Tuning a minibinder against acetylglutamate kinase

Acetylglutamate kinase is an enzyme of arginine biosynthesis, and our target is a bacterial version. The binding site is mostly helical: a stretch near the N-terminus, a second helix and a segment near the C-terminus form a hydrophobic surface dotted with polar and charged groups.

The target sequence is: MLWSNDLDEAVRKAQVLVEALNWIRRFRGKYVVIKLGGSTLEDRDAINKFLTDVIFMETVGMHPVIVHGGGKAINKAVEAAGIESRWVQGRRYTDPETLQIATDVLAHEICSSLVQEIERQGAQAIGLHFDSENSLIAEKLILKDDSGNPIDLGAVGQVSRVNCDLIKEKCRSGLIPIIPSVGLDENGNRYNINADTAAAAVARDLEVEKLVFLSDVSGIYLDPNDPETLQSHLTIGRVRELIADGTISSGMIPKVEAALEALDVGVHKVHIVDGRKPHTVLLEIYSNTGIGTEIVQ

The starting minibinder, 82 residues long, is: SEEKEKYRRILLRAAAILLKIVKDWVDETKEKYKNGEITEKEKKKIIQILKIPGYLAMKEAYDEAGVDNFEEEWEKAKVIFQ

Predicted complex (target, then binder):
């Protein structure tokens, strides 16, 4: 009988099941940040199975923390309000009306639905944002054009500080923190924040064991047409070589660059896993080989 | 003791969640077969590969928790593999 990729995946799943109780002891008390975004936000079934993995992590004594963006939901809400989007260096210009829409979608649509689903599954979660308890301290993001002149993005921010004591308090209380990519400055002004950089800031400041990006790909392939070329483990240096020689395609570059930026700011291990397949976070975290790509220093 | 009883409840809850996850993998396998992505032989082999360690992981959790209703709970759970 020919050996297939589906049989290989079944063996990996079986290995996780055999080792499950041993992993409980190894990861107790460890913090894990998972960035939820992209196409996973659009697939309710994929989200629900991902949340089962997160609930398992909390149940066995880990401290999972979810950071999420807005995805297409913000685009739809902005369009429905009749606002024409203006893009500057890949960021949406965020006037006060756009800000209100984006932060409402993030906090009151997406974050709330994640809390509700975790509660439906019998666990406890809490949104940490401007309408509850804010964990992301923001400052205005100022980019420069090719001439070195500042670019006005409106209410687009970056994380200046993370209230880690707040996050840790919630985790130790048995709550799963859910952090939309929005923050407040010292004066209480809201800023829309890039979800990848927010996840990296939380992961760095919590000194997490792992940062996991849920993506719409399994990770980094040497040949995207050959699933056997998926790279389980890479260094920053190797990833940069694969970018430079064109092995990593233009469609993958933004996802890989988000991981590299997280490592550059001090995160120790970053994982890229496919959020569309069931329970990939569990398989990546609780096995030595995993089913995605781990990038380390 | 309270710590021992808390640990027992953690084990049983973890087993229940693991079984839910295994069910999702079995359901995915059945869907792949229905869609023609795998053969009936592959489907049966994959489900067999998941069943034995699923049984052992659940049994180990129940044994360590010191409860005696494992056989009743497994009879309910094993239908996911059919």

The binder meets the site with two helices, and each mutant is built on, and compared with, the best design so far. Every structure and every effect on binding described here comes from computation rather than experiment.

The first mutant is E60L, and its predicted binding stays about level. Glu60, on the binder's second helix, rests against the target's Leu21, whereas leucine only grazes it, so the greasier side chain finds little to grip. The binder's Glu64 also loses its salt bridge to the target's Arg25. The starting design stays.

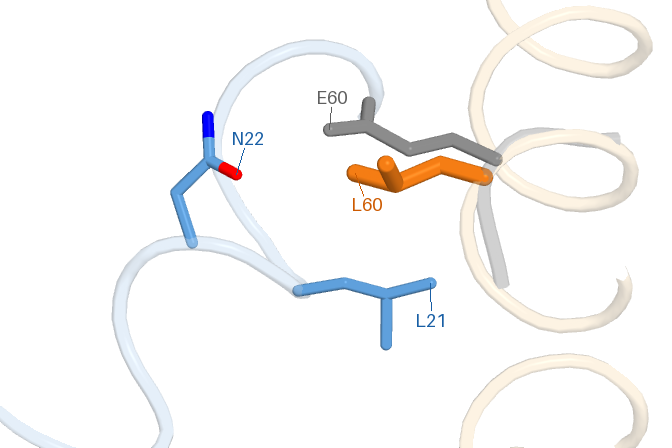
E60L beside the target's Leu21 and Asn22, with the old side chain in gray, the new one in orange and target residues in blue. Each close-up shows one of several predicted models, with close polar atoms joined by dashes; the text goes by what most predictions agree on, which may be fewer bonds.

With I21K, the binder is expected to hold the target far less firmly. Ile21, on its first helix, nestles among the target's Thr52, His279 and Leu282. The mutant cannot be placed reliably, but burying a charge in that spot is a likely cost.

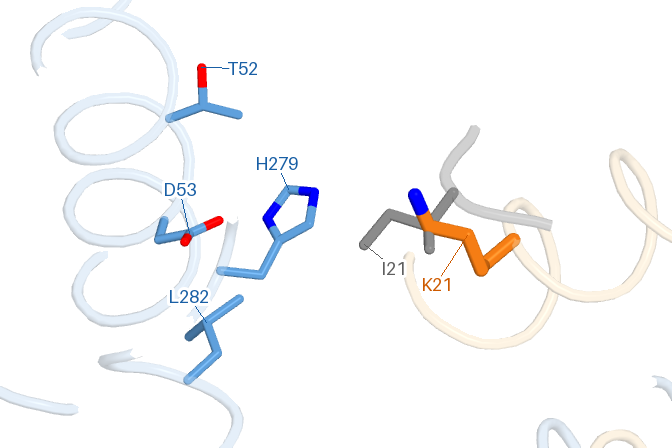
I21K with the target's Thr52, Asp53, His279 and Leu282.

The model suggests that E60K leaves affinity far higher than before. Where glutamate simply leaned on the target's Leu21, lysine forms a hydrogen bond with neighboring Asn22. Since leucine made no real difference here, the gain probably comes from adding a long hydrogen bond donor, more than from removing the acid. Binder Glu64 again loses its salt bridge, and E60K is carried forward.

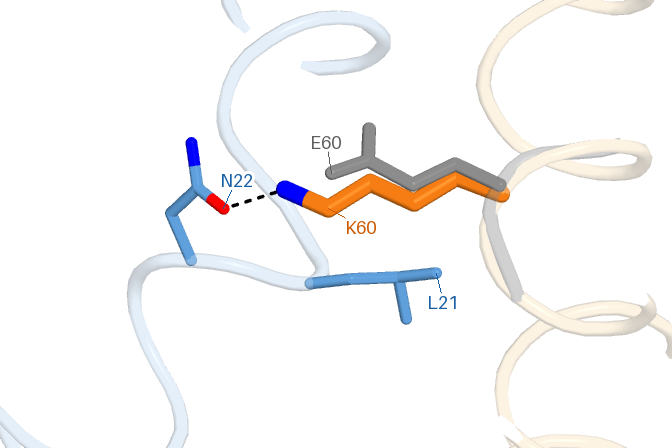
E60K with the target's Leu21 and Asn22.

It would seem that P53G and E64M together leave predicted affinity higher. On the binder's second helix, Pro53 lay against the target's Ala14, Leu17 and Val18, which glycine hardly reaches. Glu64 had no steady partner, while methionine settles on the target's Leu21, a good hydrophobic match. The first helix gains contacts too, including binder Ala14 with target Phe56 and binder Leu18 with target Leu282. Either mutation could be responsible, and both are kept.

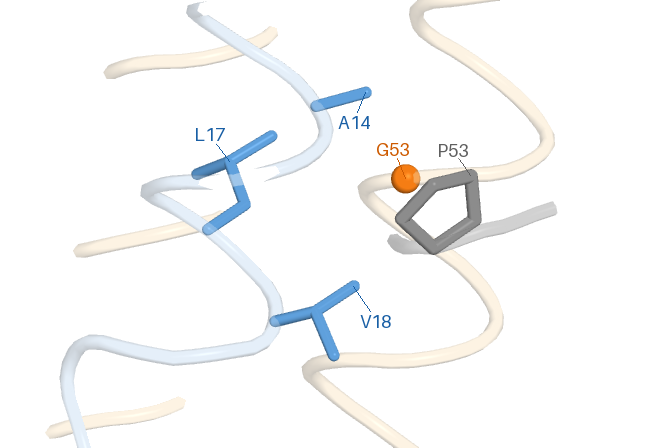
P53G with the target's Ala14, Leu17 and Val18.

Following L11W, W25A and I46Y, computed binding is greatly reduced. The binder's Leu11 only brushed the target's Ile24, and Ile46 covered target Asp6, Leu7 and Ala10. Binder Trp25 spread across the target's Lys13, Leu17, Pro278, His279 and Leu283, with a hydrogen bond to the Pro278 backbone. Losing that ring is the obvious suspect, though three mutations and no trustworthy structure leave the cause open.

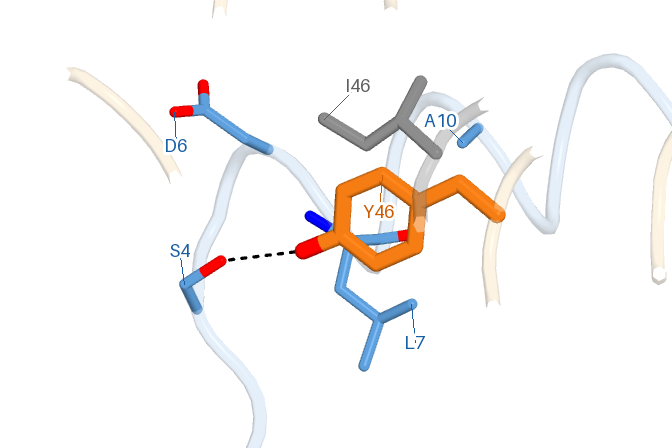
I46Y with the target's Ser4, Asp6, Leu7 and Ala10.

In predicted binding, the I46N mutant is essentially unchanged. Asparagine keeps the contact with the target's Ala10 but lets go of Asp6 and Leu7. Elsewhere, binder Lys32 gains a salt bridge to target Glu9, while binder Glu42 loses its hydrogen bond to target Ser4. The gains and losses may cancel, and isoleucine stays.

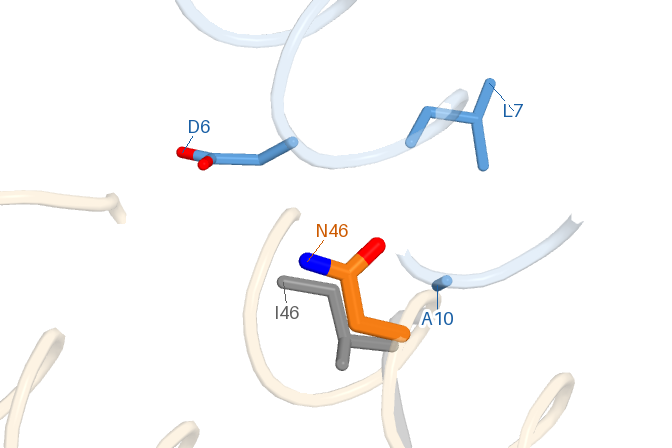
I46N with the target's Asp6, Leu7 and Ala10.

Given W25F, I49A and K60E, modelled binding drops sharply. Phenylalanine still meets the target's Lys13, His279 and Leu283, but misses Leu17 and Pro278 and cannot donate tryptophan's hydrogen bond. Alanine gives up most of isoleucine's hold on target Ala10 and Val11. Glutamate forfeits lysine's hydrogen bonds to target Asn22 and the Val18 backbone. That reversal undoes an earlier gain, though all three may contribute.

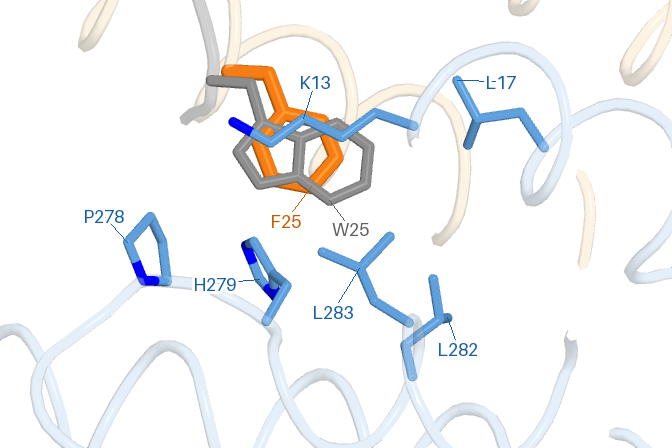
W25F with the target's Lys13, Leu17, Pro278, His279 and Leu283.

With I49V, the binder is predicted to hold the target about as firmly. Valine is one carbon smaller, yet it reaches the same target residues, Ala10 and Val11, which probably explains the tolerance. The mutation is not kept.

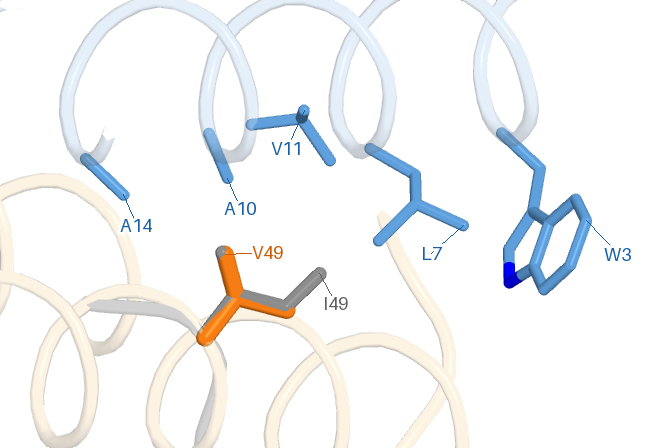
I49V with the target's Trp3, Leu7, Ala10, Val11 and Ala14.

The model suggests that R13S, V22A and E28D leave affinity higher than before. All three shorten side chains on the binder's first helix. Serine loses arginine's hydrogen bond to the target's Gly122 backbone and most of its contact with Thr59. Alanine draws back from target Leu17, and aspartate stays on target Pro278 but drops the salt bridge to Lys13. Binder Lys20 no longer sits near the like-charged target Arg120, but that also happened with I49V, to no benefit. The contacts do not explain this gain, and all three mutations are carried forward.

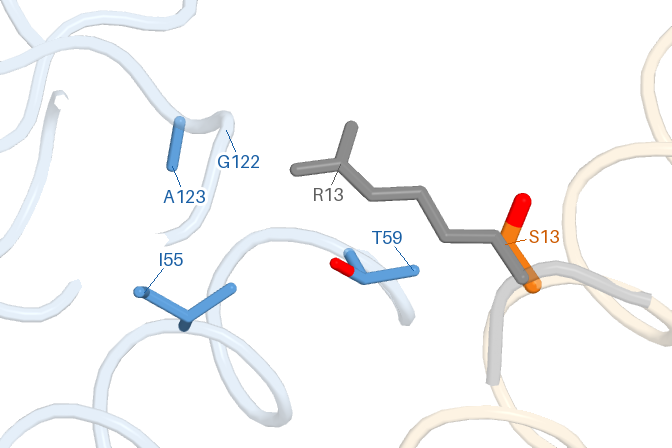
R13S with the target's Ile55, Thr59, Gly122 and Ala123.

It would seem that I21T leaves computed affinity much lower. Threonine still touches the target's His279 and Leu282 but no longer Thr52, and binder Asp28 and Met64 slip off their partners. Together with the lysine result, this suggests that position 21 needs a nonpolar side chain large enough to fill the space.

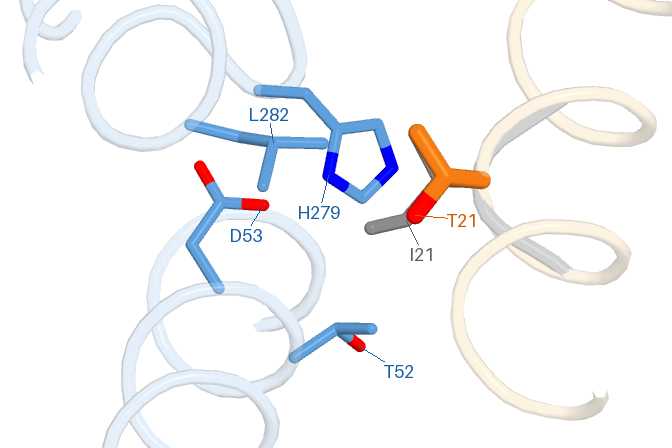
I21T with the target's Thr52, Asp53, His279 and Leu282.

Following I17V, L18E and I21R, predicted binding is severely reduced. The binder's Ile17 sat on the target's Ile55, Phe56 and Thr59, and its Leu18 among target Leu17, Ala20, Leu21, Phe56 and Leu282. No dependable complex emerges for the mutant. Charges at binder positions 18 and 21 would have to shed water to enter this largely oily patch, a plausible reason for the drop.

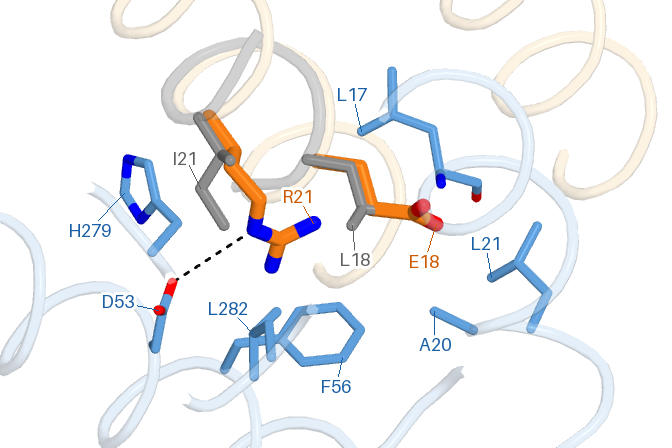
L18E and I21R with the target's Leu17, Leu21, Phe56, His279 and Leu282.

In modelled binding, the I46W mutant is impaired. Tryptophan keeps the target's Asp6 and Ala10 but loses Leu7. The binder's Ile38 leaves target Asp6, and binder Lys32 switches its salt bridge from target Asp6 to Glu9, ending up near the target's positive Lys13. As the smaller asparagine was tolerated, bulk may be the problem.

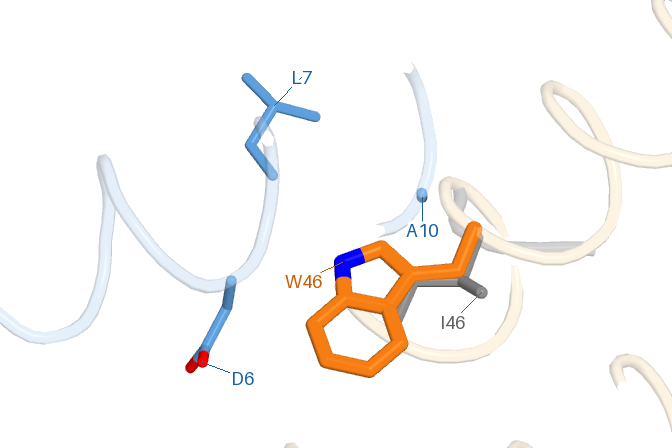
I46W with the target's Asp6, Leu7 and Ala10.

Given I49V again, now alongside the three shortened side chains, expected binding stays about level. Valine once more preserves the contacts with the target's Ala10 and Val11, and the best design so far retains Ile49.

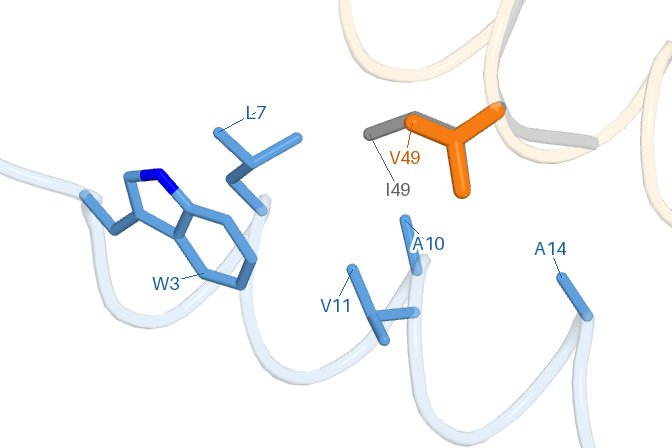
I49V with the target's Trp3, Leu7, Ala10, Val11 and Ala14.

With A22W, W25A and I46V, the binder is predicted to hold the target much less firmly. Its Ala22 only skimmed the target's Leu17, whereas its Trp25 and Ile46 were well engaged. The mutant's placement is too uncertain to read, but a tryptophan one helical turn away apparently cannot stand in for Trp25 in this combination.

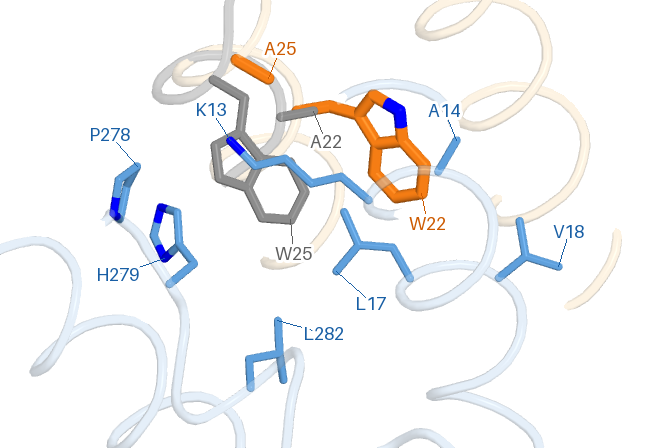
W25A and A22W with the target's Lys13, Leu17, Pro278 and His279.

The model suggests that I17V, L18F and A61T leave affinity far lower than before. Valine holds on to the target's Phe56 but loses Ile55 and Thr59. Phenylalanine keeps most of leucine's partners, except target Leu282, and threonine, like alanine, scarcely meets target Leu21. Poorer packing at binder positions 17 and 18 looks the likeliest cause, although neither is tested alone.

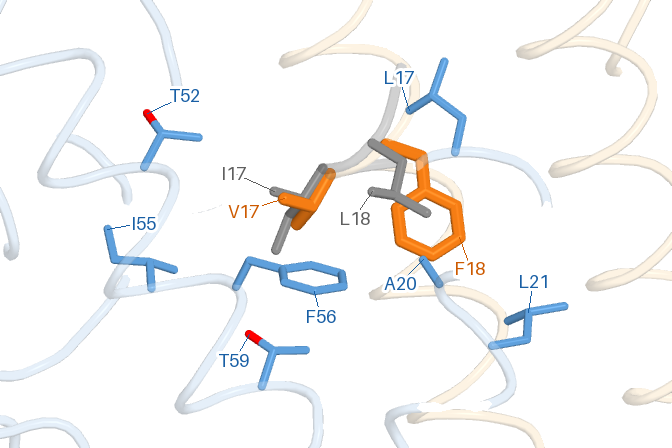
L18F and I17V with the target's Leu17, Leu21, Ile55, Phe56 and Thr59.

It would seem that I17Y, L50H and G53N leave predicted affinity much lower. Tyrosine stays on the target's Phe56 but trades Ile55 and Thr59 for Thr52, Leu282 and a hydrogen bond to Asp53. Histidine meets target Ala10 where leucine met Lys13, and asparagine reaches target Ala14 and Val18. Meanwhile, binder Leu18 loses target Phe56 and binder Ile21 loses target Thr52, so the new contacts may come at the expense of better ones.

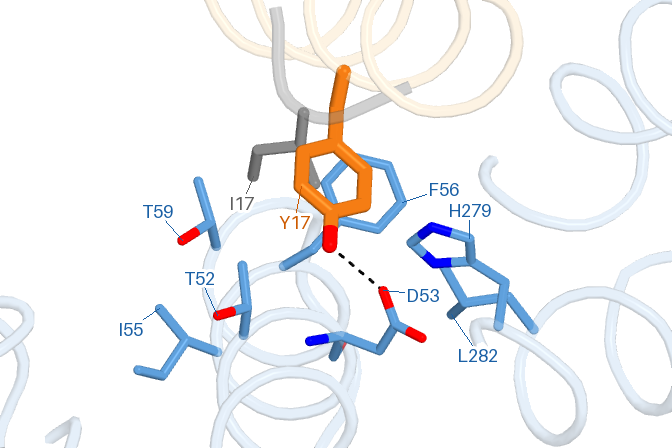
I17Y with the target's Thr52, Asp53, Ile55, Phe56, Thr59 and Leu282.

Following W25L, K45T and I49F, computed binding is greatly reduced. Threonine keeps the contact with the target's Leu7, and phenylalanine those with Ala10 and Val11. Leucine, however, reaches only target Lys13 and Pro278 and makes no hydrogen bond. This again points toward the missing tryptophan, without isolating it.

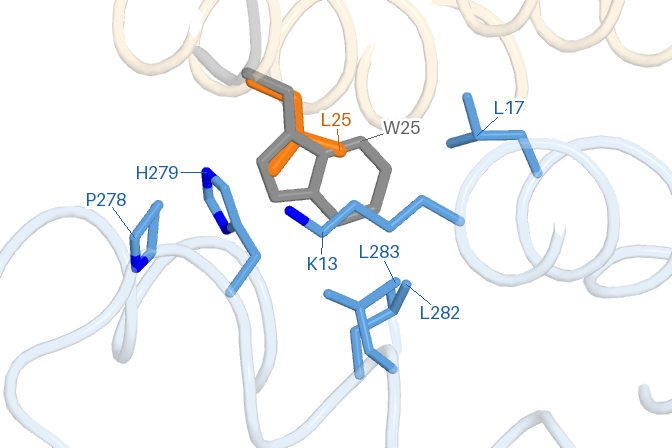
W25L with the target's Lys13, Leu17, Pro278, His279 and Leu283.

The best design overall combines R13S, V22A, E28D, P53G, E60K and E64M. It is predicted to bind far better than the start, and its interface is modelled with confidence.

Its sequence is: SEEKEKYRRILLSAAAILLKIAKDWVDDTKEKYKNGEITEKEKKKIIQILKIGGYLAMKKAYDMAGVDNFEEEWEKAKVIFQ

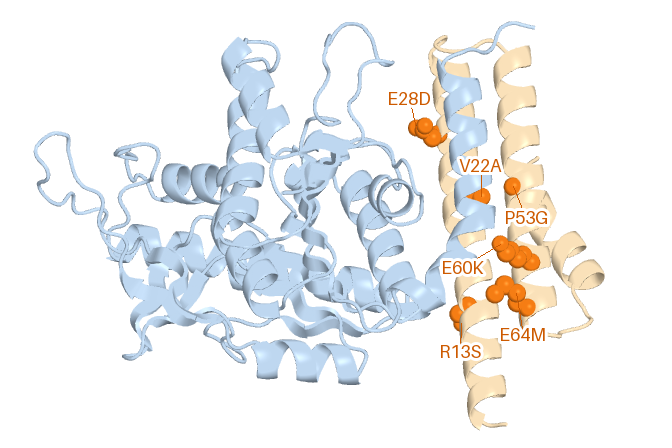
The final complex, with the target in pale blue, the binder in pale orange and the side chains that differ from the start as orange spheres.

So what does this target want? The predictions favor a hydrophobic stripe on the binder's first helix: Ile17 and Leu18 around the target's Phe56, and Ile21 against the target's Thr52, His279 and Leu282. They also favor tryptophan at binder position 25, whose broad ring spans two parts of the target and donates a hydrogen bond to the backbone of its Pro278. Every mutant lacking it fares far worse, though each carries other changes too.

On the second helix, the clearest predicted gain is Lys60, which reaches the target's Asn22. Gly53 and Met64 are favored as a pair, just as Ser13, Ala22 and Asp28 are as a set on the first helix. Binder position 49 accepts isoleucine or valine, and position 46 isoleucine or asparagine. The predictions argue against charged or polar side chains at 21, tryptophan at 46, and combinations that disturb 17 and 18 or shrink 25.